# Designing a nanobody against a nucleotidyltransferase domain

The target is a bacterial nucleotidyltransferase domain-containing protein.

Target sequence: MKDTGLSVATINILVEAFSKYPEIDDVILYGSRAKGNYTSRSDIDLVVKGIISRHIISKILLDLDDSDILYSVDLQSYNDLKNQELIDHIDRVGIVLYKK

Starting nanobody, numbered sequentially along the chain: QVQLVESGGSLVQPGGSLRLSCAASGRTSSILVMGWFRQAPGKEREFVAAISWQDDDTNYADSAKGRFTLSRDNTKNTVYLQMNSLKPDDTAVYYCAALRSYLYTDEPEAYNYWGQGTQVTVSS

Backbone model:
């Protein structure tokens, strides 16, 4: 299994937050943690698939801000992505962290 | 709910081979990782191997490397543990387990679902 640098405790915080929203189909990790070249200060770069509004994104980020999570989380809807190089990166190296 | 059912446990001689199966049913679309643990009498449950549903990436305990092979058949929601060169120390109840999250972990407490176990006995 790939080394993302994310502990069980961190993954549990993320999964608890995502599980509140049935609109989420998949949550995909990308960026340095998906590539395995993260540092101790690296963000958690996430994209969500599903029927996802900006309201739901904001609610999830508020929930994570209230949690014990130690990292900054970057959360976007897959369907809102416009940068083709980013889309290709996610499709090639992305790791599904959570499925509904 | 996910139900996991192990099968294939048997009595074999040292040096022999055995193939265990674990069939998943119910809400199987939520499974991202499946693995095997084992527990010998009087010992703690120990990690054997795990496989990712999304890319067939595997992870093995040191005791299993080179002797055991984990594979899966998504058309039947089943994982297989092929065990070769079996030793008396491999005698245990083997448990199938599944995760809803993509985790790098050999900790049994992290796994969401468990089977009932299948007995493997290696003795002459």
């Amino acid at each position: 299994m790939k080394d993302t640098g994310l502990s069980v405790a961190t993954i549990n915080i993320l999964v608890e937050a995502f599980s509140k929203y049935p609109e989420i189909d998949d949550v995909i990790l990308y960026g340095s943690r998906a590539k395995g070249n993260y540092t101790s200060r690296s963000d958690i770069d996430l994209v969500v698939k599903g029927i996802i509004s900006r309201h739901i994104i904001s609610k999830i980020l508020l929930d994570l801000d209230d949690s014990d999570i130690l990292y900054s989380v970057d959360l976007q809807s897959y369907n809102d992505l416009k940068n083709q190089e980013l889309i290709d990166h996610i499709d090639r190296v992305g790791i599904v962290l959570y499925k509904k | 709910q996910v139900q996991l059912v192990e099968s294939g446990g048997s009595l074999v001689q040292p040096g022999g081979s055995l193939r265990l199966s674990c069939a998943a049913s119910g809400r199987t679309s939520s499974i991202l990782v499946m693995g095997w643990f084992r527990q010998a009498p009087g010992k703690e449950r120990e990690f054997v191997a795990a496989i990712s549903w999304q890319d067939d990436d595997t992870n093995y305990a040191d005791s299993a490397k080179g002797r055991f092979t984990l594979s899966r058949d998504n058309t039947k929601n089943t994982v297989y543990l092929q065990m070769n060169s079996l030793k008396p120390d491999d005698t245990a109840v083997y448990y199938c387990a599944a995760l809803r999250s993509y985790l790098y972990t050999d900790e049994p407490e992290a796994y969401n679902y468990w089977g009932q176990g299948t007995q493997v006995t290696v003795s002459s």

All structures and binding effects described here are computed, and none is measured.

## CDR3 and the target's C-terminal strand

Q: The binder's Arg100 lightly brushes target Leu97, Tyr98 and Lys99. Should I expect R100Y to leave binding intact, or alter it?

A: Alter it, for the worse, according to the prediction. The mutant has no reliable placement on the target, so its contacts cannot explain the loss.

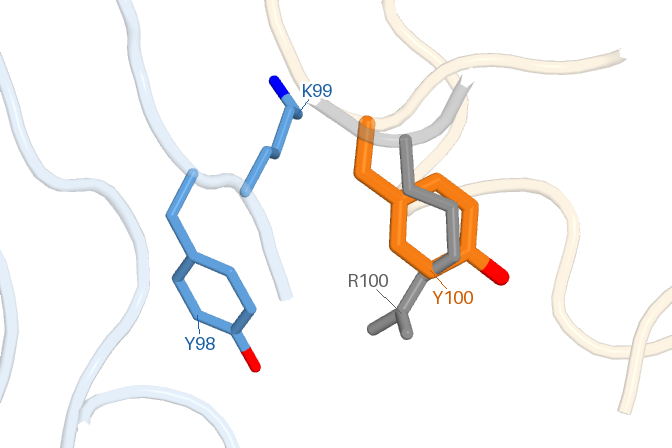
R100Y near target Tyr98 and Lys99, with the old side chain gray, the new one orange and target residues blue. Dashes in these pictures mark polar contacts in a single prediction; a bond that most other predictions lack is treated as absent in the text.

Q: The binder's Tyr102 rests against target Lys2, Ile95 and Leu97 and hydrogen-bonds to the backbones of Lys2 and Leu97. Its neighbour Leu103 meets target Ile11. Do Y102E and L103V together improve binding?

A: No, predicted binding is worse, and the bound arrangement becomes uncertain. A charged glutamate and a shorter valine probably cover this largely nonpolar patch poorly, though their effects cannot be separated.

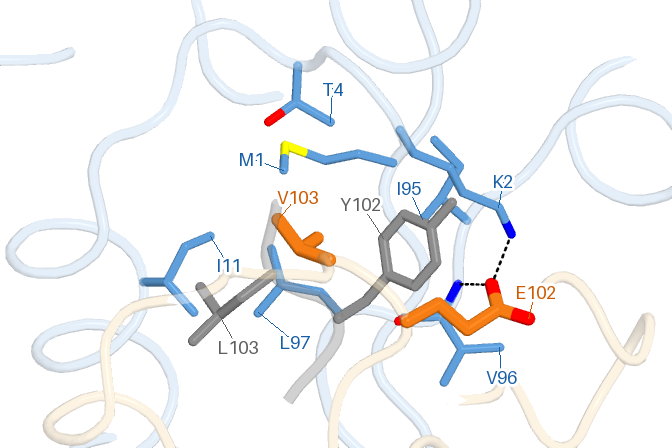
Y102E and L103V with target Lys2, Ile11, Ile95 and Leu97.

Q: Does putting larger aromatic side chains at those same contacts, with Y102W and L103F, favour or disfavour binding?

A: It disfavours predicted binding, and no convincing complex emerges. Both new residues are hydrophobic, which suggests that shape matters here as well as nonpolar character.

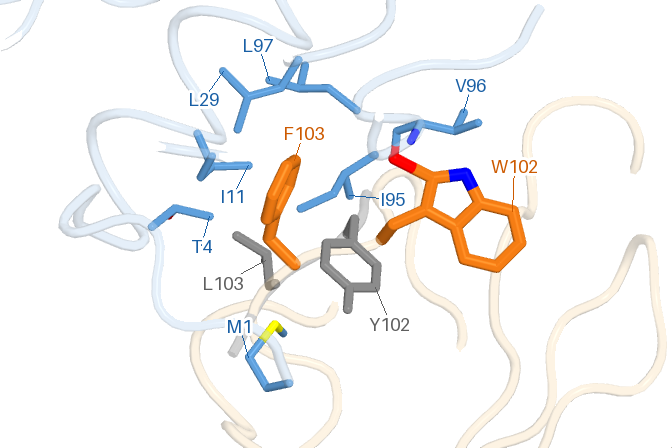
Y102W and L103F with target Met1, Thr4, Ile11, Ile95 and Leu97.

## The two ends of the target chain

Q: Asn59, in the binder's CDR2, only grazes target Met1. Could N59L strengthen binding?

A: No, in the starting design it is expected to reduce binding. Leucine is chemically a reasonable partner for methionine, but the mutant's position is too uncertain to reveal what goes against it.

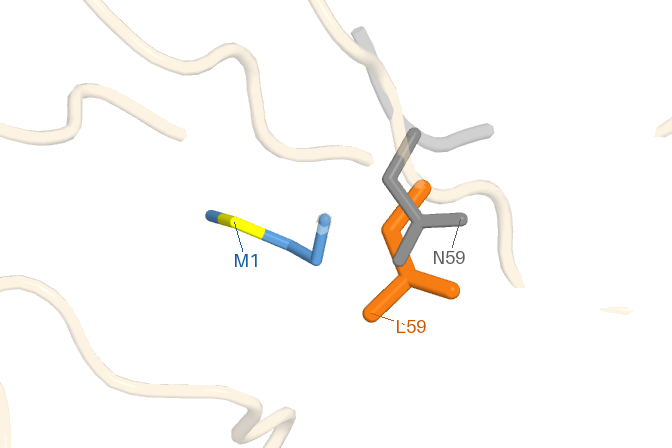
N59L beside target Met1.

Q: The binder's Ser30, in CDR1, skims target Lys99 and Lys100, while Gln54, in CDR2, lies against target Val96 and hydrogen-bonds to its backbone. Would a mutant with S30N and Q54R be preferred over the best design so far?

A: No, the starting design is predicted to bind better, and the mutant finds no dependable fit. Arginine may forfeit the hydrogen bond or bring unwelcome positive charge near target Lys99, but S30N could also contribute.

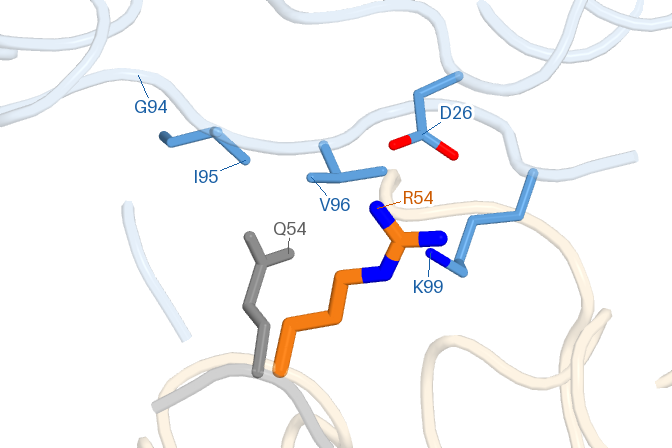
Q54R, laid onto the earlier design's pose, with target Asp26, Ile95, Val96 and Lys99.

## The target's N-terminal loop and helix

Q: The binder's Leu103 sits against Ile11 in the target's helix. Should I expect L103F alone to preserve binding, or shift it?

A: Expect a shift for the worse, with no well-defined complex in the model. This change is enough to do harm with binder Tyr102 intact, perhaps because a rigid ring fits the helix less well than leucine.

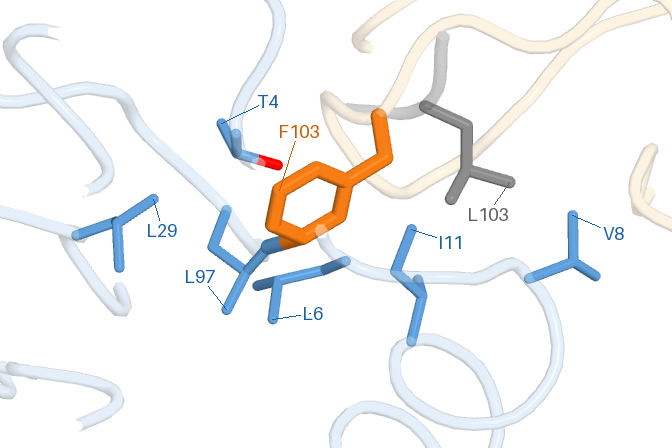
L103F among target Leu6, Val8, Ile11 and Leu97.

Q: In the binder's CDR2, Ala50 just reaches target Met1, and Asp55 just reaches target Lys2. Do A50M and D55L make the nanobody bind better?

A: No, computed binding stays about the same, so neither is kept. Met50 and Ser52 of the binder now contact target Met1, and Leu55 lies along target Lys2. Binder Asp57 and Arg100 gain hydrogen bonds to the backbones of target Lys2 and Lys99, respectively. However, binder Val33 loses its packing with target Met1, as does Gln54 with target Val96, so gains and losses may cancel.

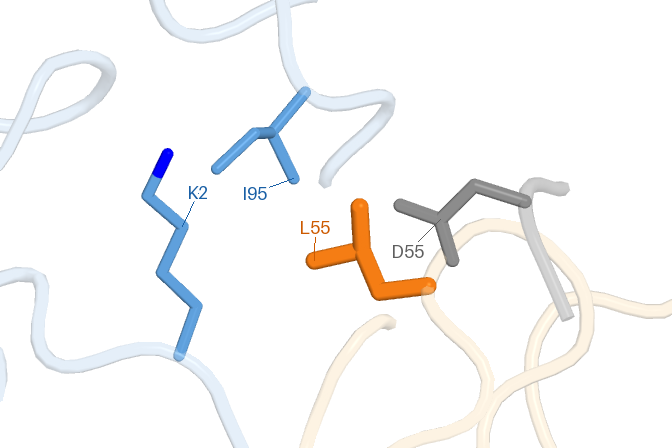
D55L with target Lys2 and Ile95.

Q: Binder Leu103 contacts target Ile11, and binder Tyr104 sits at the fringe of target Met1 and Lys2. Does combining L103F with Y104H help or hinder binding?

A: It hinders binding in the prediction, leaving the nanobody's placement unresolved. L103F is already unfavourable alone, and histidine next door does not rescue it.

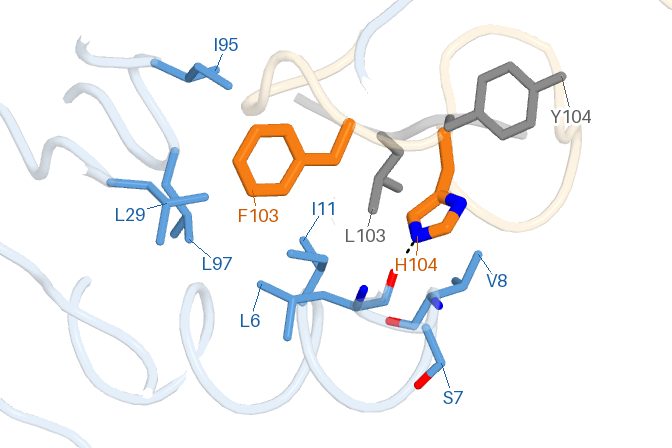
L103F and Y104H with target Val8, Ile11, Ile95 and Leu97.

Q: In CDR3, the binder's Ser101 makes faint contact with target Ile11, Val15 and Leu97, as Ala110 does with target Val8. Could S101V and A110N boost binding?

A: Yes, they are predicted to boost it, and this mutant becomes the best design so far. Val101 settles against target Val15, while Asn110 remains marginal at target Val8. Replacing a hydroxyl with nonpolar bulk plausibly suits this hydrophobic helix face, although neither change is tested alone.

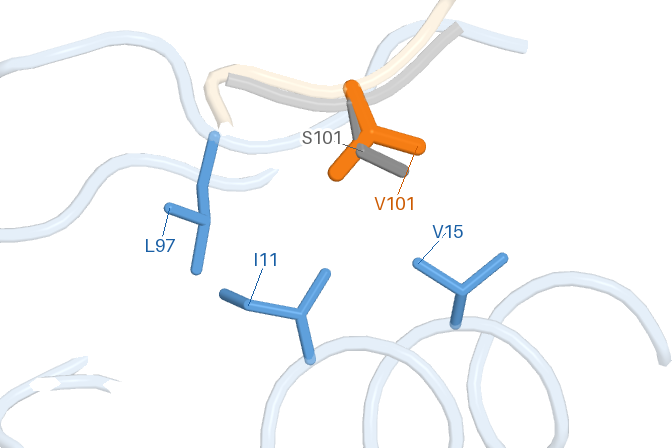
S101V with target Ile11, Val15 and Leu97.

## CDR1 and CDR2

Q: Binder Leu32 lies across target Val96, Tyr98 and Lys99, and binder Asp55 grazes target Lys2. Would adding L32W and D55W be preferable to the best design so far?

A: No, the mutant's predicted binding is far worse, and it has no trustworthy orientation on the target. Tryptophan may be too bulky for leucine's place on the strand, though the second tryptophan could share the blame.

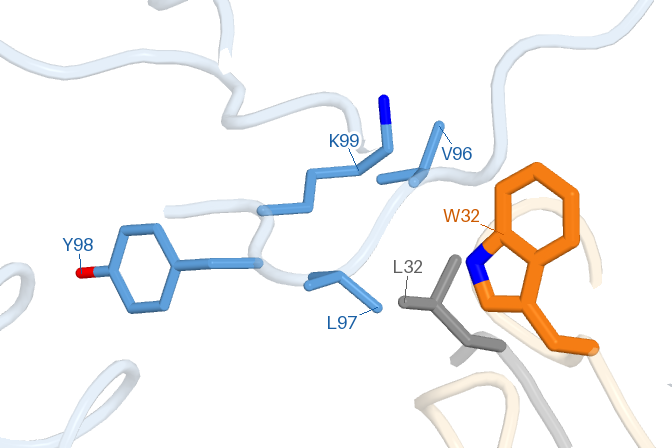
L32W with target Val96, Leu97, Tyr98 and Lys99.

Q: The binder's Asn59 still makes only glancing contact with target Met1. With S101V and A110N in place, should I expect N59L to leave binding as it is, or alter it?

A: Alter it, for the better, by the calculation, and N59L is carried forward. Leu59 nestles against target Met1, whose backbone now hydrogen-bonds to that of binder Thr58. Binder Gln54 reaches target Ile95 and Tyr102 reaches target Thr4, while Val101 loses target Val15. Leucine may help hold the target's N-terminus. Since the same change hurts the starting design, its benefit appears to depend on the altered CDR3.

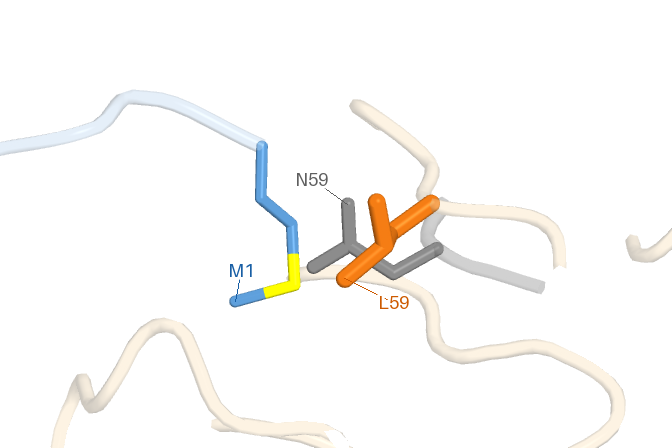
N59L next to target Met1.

Q: In CDR1, binder Arg27 brushes target Lys100, and Leu32 covers the target strand from Val96 to Lys99. Do R27S and L32N improve binding?

A: No, modelled binding is far worse. Ser27 makes no lasting contact, and Asn32 hydrogen-bonds to the backbone of target Val96 but stays packed only against Lys99. New backbone hydrogen bonds form at target Lys99, while the one between binder Thr58 and target Met1 disappears. Lost hydrophobic cover on the strand is a likely cause, though R27S may matter too.

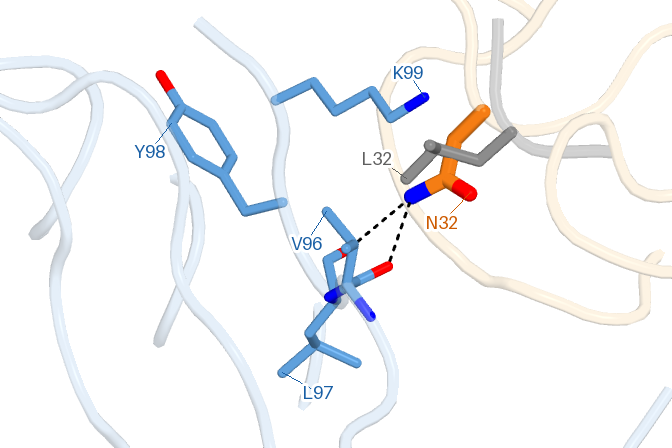
L32N with target Val96, Leu97, Tyr98 and Lys99.

Q: Binder Ser30 skims target Lys99, and binder Val33 leans on target Met1. Do S30N and V33I favour or disfavour binding?

A: They strongly disfavour predicted binding. Asn30 now presses against target Lys99, and Ile33 still meets target Met1. Binder Arg100 and Val101 gain contacts, but those of Gln54 with target Ile95, Thr58 with target Met1 and Tyr102 with target Thr4 vanish. The nanobody may sit less well, although the contacts do not clearly explain so large a drop.

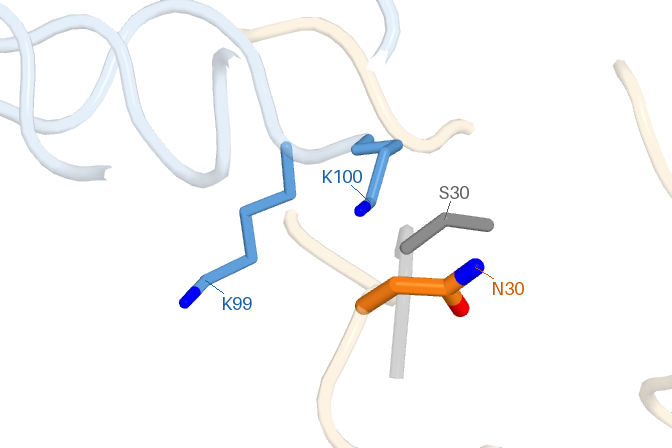
S30N with target Lys99 and Lys100.

## CDR3 and CDR1 along the helix and strand

Q: Binder Arg100 lies at the edge of target Leu97, Tyr98 and Lys99, while binder Asp106 has no consistent target contact. Could R100Y and D106Y strengthen binding?

A: Yes, the prediction improves, making this the best design so far. Tyr100 only brushes target Leu97 and Tyr98, and Tyr106 finds no regular partner, but binder Ser30 gains a hydrogen bond to the backbone of target Lys100. The benefit may be indirect, through loop shape. R100Y alone hurts the starting design, so D106Y or the changes already kept probably matter.

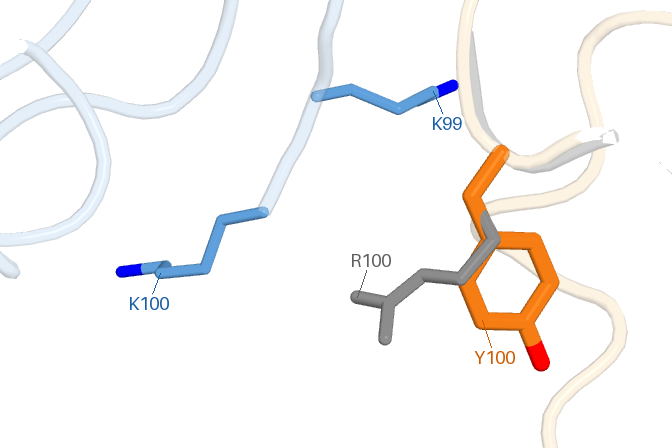
R100Y with target Lys99 and Lys100.

Q: Binder Val101 and Leu103 now rest on target Ile11 and Val8, respectively. Would a mutant with V101M and L103W be preferred for engaging the target?

A: No, the best design so far is predicted to bind far better, and the mutant lacks a credible bound arrangement. Crowding against the helix seems likely and would agree with L103F, though methionine's share is unknown.

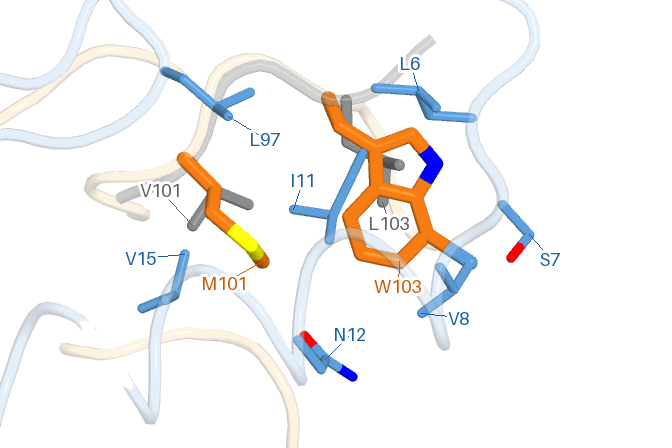
V101M and L103W with target Val8, Ile11, Asn12 and Val15.

Q: Binder Ser30 now hydrogen-bonds to the backbone of target Lys100, and Val33 still contacts target Met1. Should I expect S30N and V33I to leave binding intact here, or alter it?

A: Leave it roughly intact, in the prediction, so they are not adopted. Asn30 hydrogen-bonds to the backbones of target Lys99 and Lys100, and Ile33 stays on target Met1, but binder Leu32 loses target Tyr98, perhaps an even trade. The pair seems better tolerated with R100Y and D106Y present.

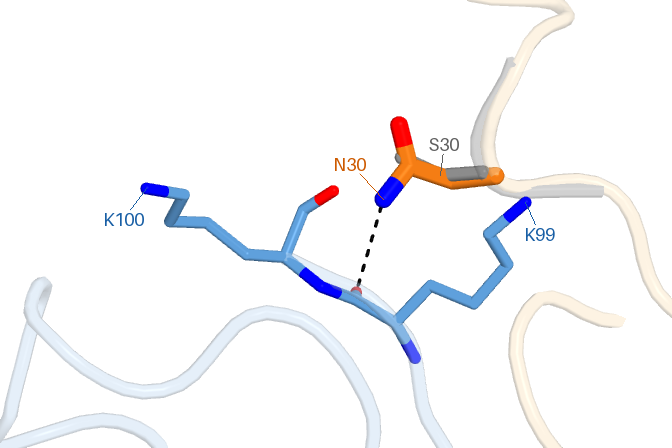
S30N beside target Lys99 and Lys100.

## The whole interface

The best design overall carries N59L, R100Y, S101V, D106Y and A110N. It is predicted to bind far better than the starting nanobody, and its interface is modelled with confidence.

Final sequence: QVQLVESGGSLVQPGGSLRLSCAASGRTSSILVMGWFRQAPGKEREFVAAISWQDDDTLYADSAKGRFTLSRDNTKNTVYLQMNSLKPDDTAVYYCAALYVYLYTYEPENYNYWGQGTQVTVSS

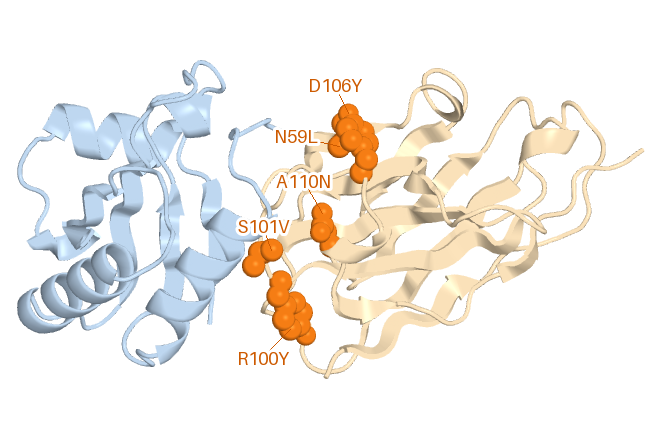
The final complex, with the target pale blue, the binder pale orange and side chains that differ from the start as orange spheres.

The predictions favour a binder that holds three parts of this target. Along the strand from Val96 to Lys99, they favour binder Leu32 for nonpolar cover, with Gln54 and Tyr102 supplying both packing and hydrogen bonds to the target backbone. Around target Met1, they favour hydrophobic side chains at binder positions 33 and 59, supported by Tyr104 and by hydrogen bonds from Asp57 and Thr58. Against the helix at target Val8 and Ile11, they favour modest aliphatic residues, the binder's Leu103 and Val101.

Mutants with bulky rings at binder positions 32 or 103, asparagine at 32, or a replacement for Tyr102 all fare worse in the predictions, although only L103F is tested alone. Context matters too: the binder's Leu59 and Tyr100 appear in improved designs only alongside other changes in CDR3.